A cysteine in a loop of the target, an Imm1 family immunity protein from Actinomyces, lay where the first and third binding loops of a 122-residue nanobody came together. Nearby strands offered a mix of aromatic, aliphatic and polar side chains.

Target sequence: MTERKDADMSAKHTVSWDDESGGHDSTESVDTIDLLIRKLNGLSRNCVMIFDDPQTIGVGGGENGKVIVYRTEDGATFYNLIGDQKADGTTELFACGQPGEFPDRTIVDIGIAALAVREFLSGKPSSFVWEMDE

Starting nanobody: QVQLVESGGGLVQAGGSLRLSCAASGFITFILRVAWFRRAPGKEREFVAAIMWRGDTTFYTDSVKGRFTISRDHAKNTVSLQMNSLRPEDTAVYYCAAGFMPGRRIEDYYYWGQGTRVTVSA

Nothing was measured at the bench; all structures and effects on binding were predicted by a model. Numbering runs sequentially along each chain and follows no antibody scheme.

## Variant 1: p.Phe100Asn

With p.Phe100Asn in CDR3, the binder was predicted to bind the target more readily. The phenylalanine had rested against target Cys96 and Gln98. Asparagine kept both contacts and hydrogen-bonded to the Cys96 backbone, while its own backbone bonded to Gln98. A small amide probably suited these exposed polar groups better than a ring did. This variant became the running best.

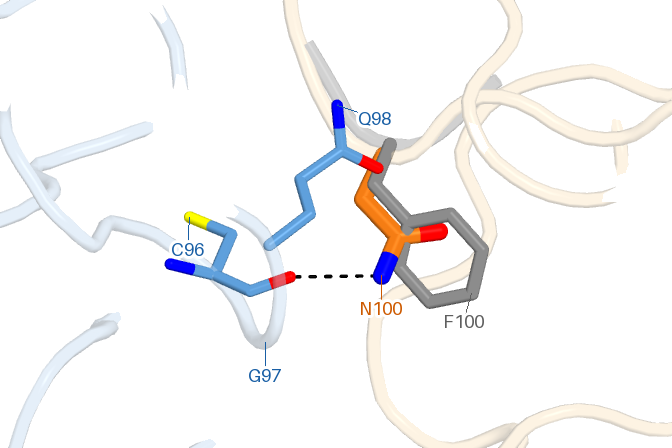
The p.Phe100Asn change, old side chain in gray and new in orange, with target Cys96, Gly97 and Gln98 in blue. Throughout, dashed lines are the polar contacts of just the one model drawn; the text counts only contacts that most of the models share.

## Variant 2: p.Pro102Tyr

With p.Pro102Tyr applied in CDR3, predicted binding was reduced. Proline had sat against target Tyr70 and Phe78. Tyrosine kept those partners and reached target Phe102, and the binder gained contacts elsewhere, so the contacts did not explain the loss. Proline's restraint on the loop may have mattered, and it was retained.

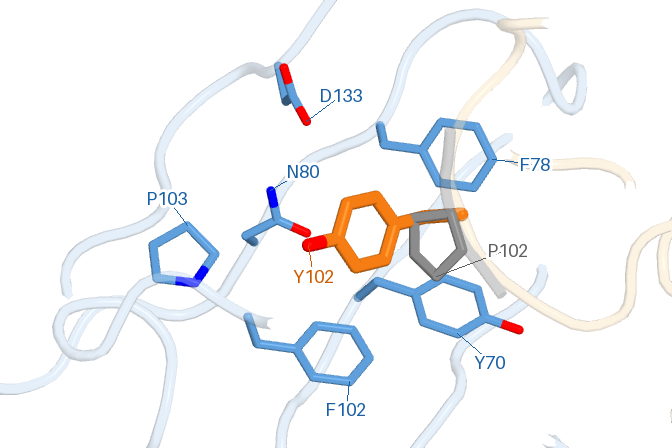
The p.Pro102Tyr change beside target Tyr70, Phe78 and Phe102.

## Variant 3: p.Arg54Phe

Binding-wise, the p.Arg54Phe variant was modelled as impaired. In the running best, this CDR2 arginine formed a salt bridge with target Asp25 and lay against target Phe51. Phenylalanine lost the bridge and only grazed Phe51, while other binder contacts with target Asp74 and Ala76 disappeared. Losing the charge was a plausible cause, and the change was dropped.

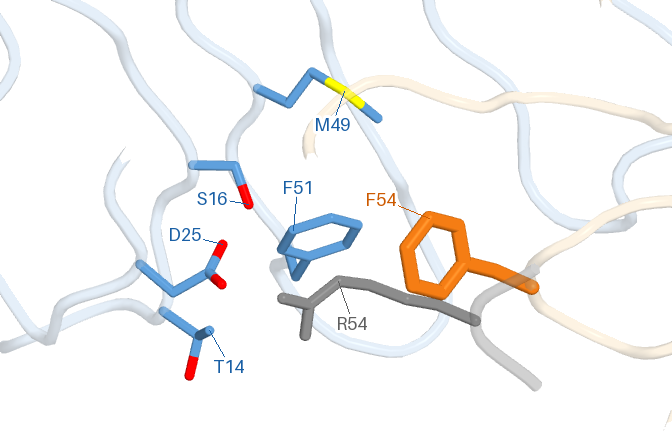
The p.Arg54Phe change near target Asp25 and Phe51.

## Variant 4: p.Arg54Trp

The CDR2 change p.Arg54Trp weakened computed binding to the target. Tryptophan maintained the contact with target Phe51 but could not replace the salt bridge to Asp25. Together with the phenylalanine result, this suggested that the patch favored a positive charge over more aromatic surface. Arginine stayed.

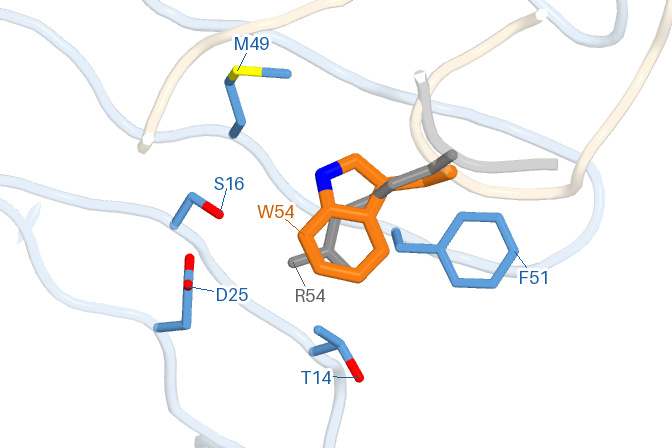
The p.Arg54Trp change with target Asp25, Met49 and Phe51.

## Variant 5: p.Phe30Asn

Think of p.Phe30Asn as a neutral change for predicted binding. This CDR1 phenylalanine had spread across target Ser16, Trp17, Asp18, Cys47, Met49 and Cys96, whereas asparagine reached only the cysteines. A new hydrogen bond from binder Arg54 to target Ser16 may have compensated, or the ring may have contributed less than its footprint implied. The running best kept phenylalanine.

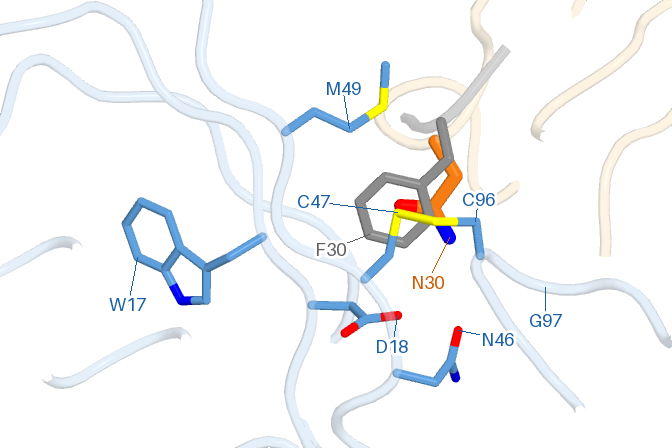
The p.Phe30Asn change among target Trp17, Cys47, Met49 and Cys96.

## Variant 6: p.Thr57Arg

Carrying p.Thr57Arg in CDR2, the binder was expected to bind more readily. Threonine had leaned on target Asp74, and arginine only brushed Glu73 and Asp74, although a positive charge near those acids could help without close packing.

Elsewhere, binder Gly103 gained a backbone hydrogen bond with target Gly75, binder Leu32 traded target Phe78 for Met49 and Thr56, and binder Met101 lost target Ala95 and Gln98. The benefit could have come from the charge or from this rearrangement. The change joined p.Phe100Asn in the running best.

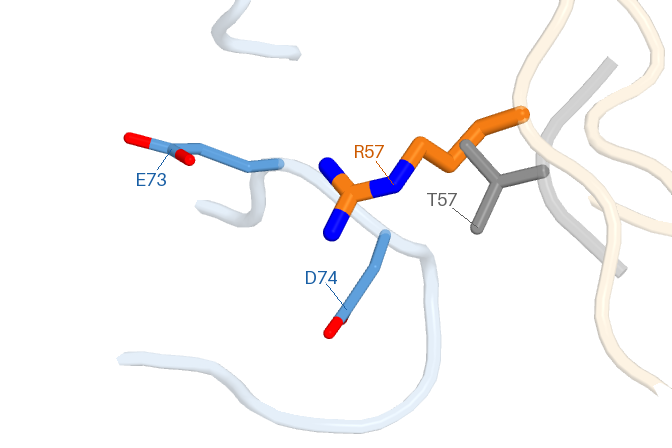
The p.Thr57Arg change next to target Glu73 and Asp74.

## Variant 7: p.Tyr110Trp

With p.Tyr110Trp applied in CDR3, modelled binding was sharply reduced. Both rings lay against target Gln98 and Pro99, so the local contacts offered no explanation. Packing shifted elsewhere, and the backbone bond between binder Gly103 and target Gly75 was lost, hinting that the larger ring altered how the loop sat. Tyrosine was kept.

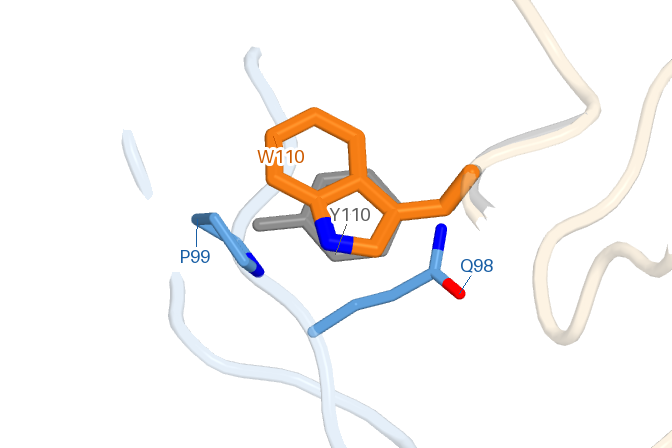
The p.Tyr110Trp change alongside target Gln98 and Pro99.

## Variant 8: p.Phe59Tyr

In predicted binding, the p.Phe59Tyr variant was essentially unchanged. Either ring at this CDR2 position touched target Asp74, and the added hydroxyl made no hydrogen bond to the target, which probably explained the indifference. The change was not carried forward.

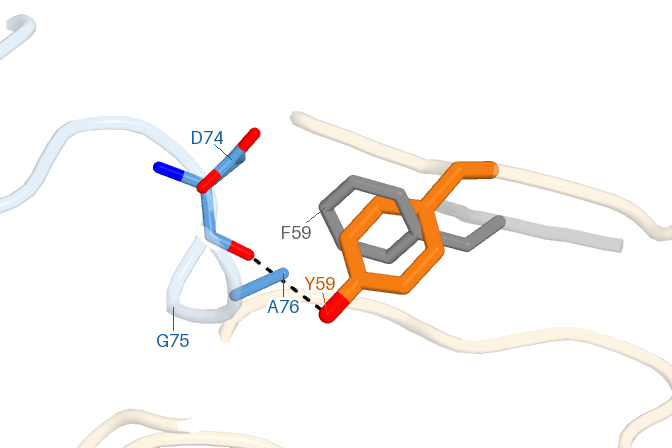
The p.Phe59Tyr change by target Asp74, Gly75 and Ala76.

## Variant 9: p.Arg33Trp

The CDR1 change p.Arg33Trp greatly weakened predicted binding. Arginine had touched target Gly75 and hydrogen-bonded to its backbone. With tryptophan, the binder could not be placed reliably on the target, leaving no new contacts to interpret. Either the bulky ring or the missing bond could have been responsible, and the change was discarded.

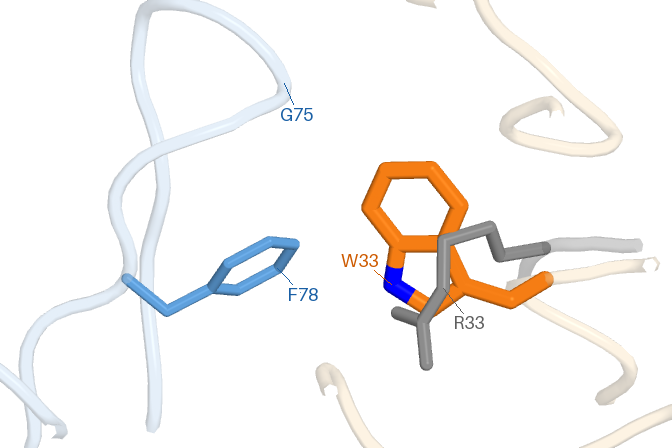
The p.Arg33Trp change with target Gly75 and Phe78.

## Variant 10: p.Arg33Thr

Think of p.Arg33Thr as a large downgrade to computed binding. Again, no dependable arrangement of the complex emerged. Since a small polar residue fared poorly too, bulk alone was an unlikely explanation. The position more probably needed arginine's long reach and its hydrogen bond to the backbone of target Gly75, and the running best kept it.

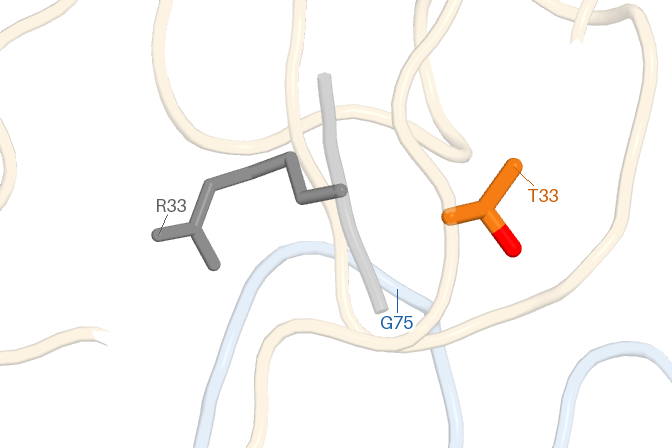
The p.Arg33Thr change with target Gly75.

## Variant 11: p.Pro102Phe

Given p.Pro102Phe, the binder was predicted to bind less readily. The CDR3 proline had contacted target Tyr70, Gly75 and Phe78, but phenylalanine lay instead against target Ala95, Gln98, Pro99, Gly100 and Phe102. Despite some gains elsewhere, hydrogen bonds from binder Gly103 to target Gly75 and from binder Tyr111 to target Gly97 were lost. As with tyrosine, a large ring seemed a poor substitute for compact, rigid proline, which stayed.

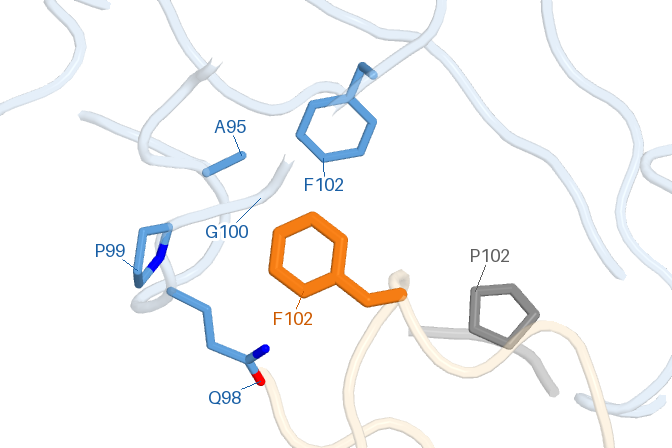
The p.Pro102Phe change, with the old binder laid onto the new pose, near target Ala95, Gln98, Pro99 and Phe102.

## Variant 12: p.Phe30Tyr

Once p.Phe30Tyr was applied in CDR1, expected binding was reduced. Tyrosine gained a hydrogen bond to the backbone of target Cys47 but gave up Trp17 and Asp18, and neighboring binder Thr29 and Leu32 lost some contacts. Asparagine had shed Trp17 and Asp18 without penalty, so the cost more likely came from accommodating the hydroxyl at the ring's tip. The change was set aside.

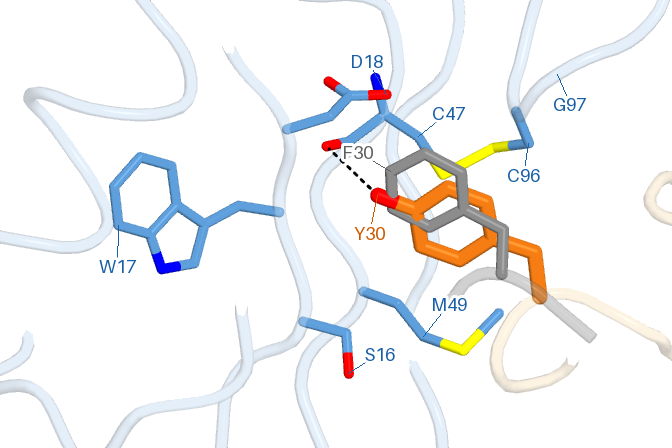
The p.Phe30Tyr change among target Trp17, Asp18, Cys47 and Met49.

## Variant 13: p.Gly55Val

Binding-wise, the p.Gly55Val variant was computed to be improved. This CDR2 glycine had made no consistent contact, whereas valine rested against target Gly75, whose lack of a side chain leaves the backbone accessible.

The whole pose also shifted. Binder Phe27 left target Gly22 and reached His24 and Asp25, and binder Thr29 gained a hydrogen bond to Asp25. The benefit may therefore have come partly from repositioning CDR1. The change entered the running best.

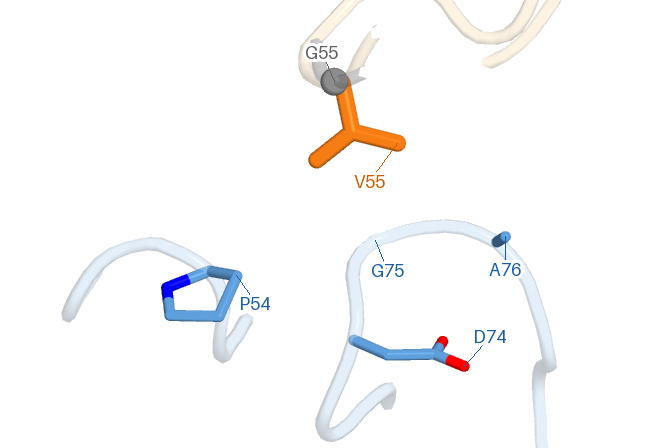
The p.Gly55Val change, with the old binder laid onto the new pose, beside target Pro54, Asp74, Gly75 and Ala76.

## Variant 14: p.Phe30Trp

The CDR1 change p.Phe30Trp left predicted binding about as it was. Tryptophan covered much the same patch as phenylalanine, hydrogen-bonded to target Ser16 and reached Gly97. However, binder Phe27 lost target His24 and Asp25, and binder Thr29 lost Ser16. The gains and losses may have cancelled, and phenylalanine remained.

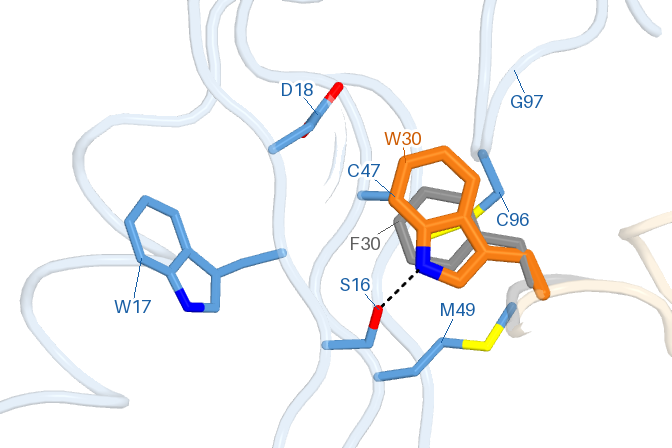
The p.Phe30Trp change among target Ser16, Trp17, Cys96 and Gly97.

## Variant 15: p.Pro102Tyr

On the updated running best, p.Pro102Tyr amounted to a large downgrade in modelled binding. Tyrosine kept proline's contacts with target Tyr70, Phe78 and Asp133 and added Asn80 and Phe102. Meanwhile, binder Phe27 slipped from target His24 and Asp25 back to Gly22, partly undoing the shift that came with p.Gly55Val. That might explain why the penalty was greater than in variant 2. Proline was retained.

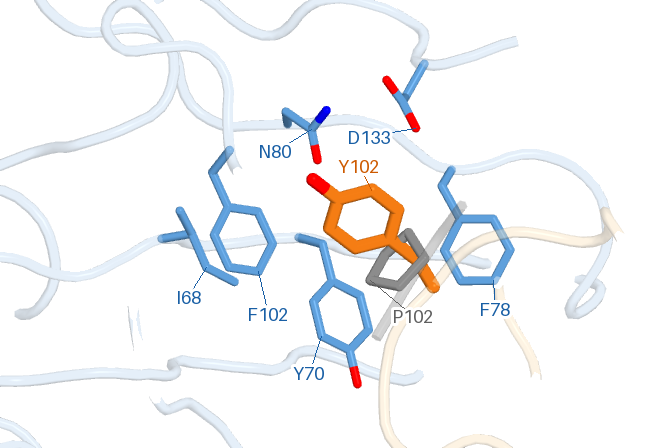
The p.Pro102Tyr change beside target Tyr70, Phe78, Asn80, Phe102 and Asp133.

## The overall best and what the target favored

The best design combined p.Phe100Asn, p.Thr57Arg and p.Gly55Val. It ranked far above the start in predicted binding, and its interface was modelled with confidence.

Final sequence: QVQLVESGGGLVQAGGSLRLSCAASGFITFILRVAWFRRAPGKEREFVAAIMWRVDRTFYTDSVKGRFTISRDHAKNTVSLQMNSLRPEDTAVYYCAAGNMPGRRIEDYYYWGQGTRVTVSA

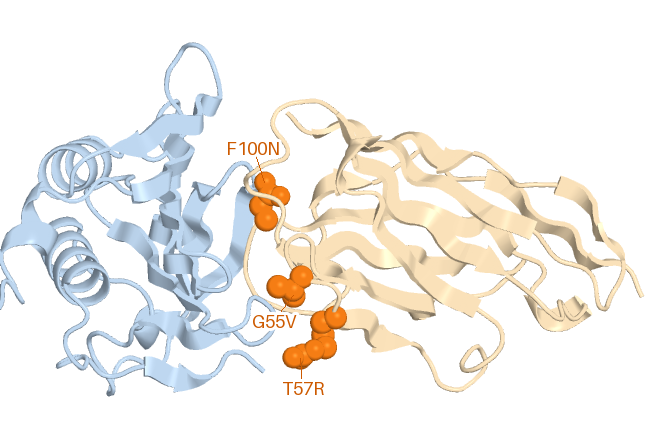
The final complex, with the target in pale blue, the binder in pale orange and side chains that differ from the start as orange spheres.

In CDR3, the predictions favored a small hydrogen-bonding residue, Asn100, against target Cys96 and Gln98, along with compact Pro102 against target Tyr70 and Phe78. Tyrosine was strongly preferred to tryptophan at binder position 110. Binder Leu32 and Met101 supplied hydrophobic packing around target Tyr70, and binder Tyr111 bonded to the Gly97 backbone, though none of these was varied.

In CDR2, the predictions favored arginines at positions 54 and 57 and valine over glycine at 55. Their partners depended on the pose: in the final model, Arg54 paired with target Asp53 and Arg57 touched target Ala76. In CDR1, Arg33 tolerated neither replacement, even though it was not among the final direct contacts. Position 30 accepted asparagine or tryptophan without gain, just as CDR2 position 59 accepted tyrosine.

The changes to avoid, by these predictions, were replacing binder Arg33, putting aromatic rings at 54 or 102, and using tryptophan at 110 or tyrosine at 30. Suitable charges and hydrogen bonds to the target's backbone appeared to count for more than extra aromatic surface.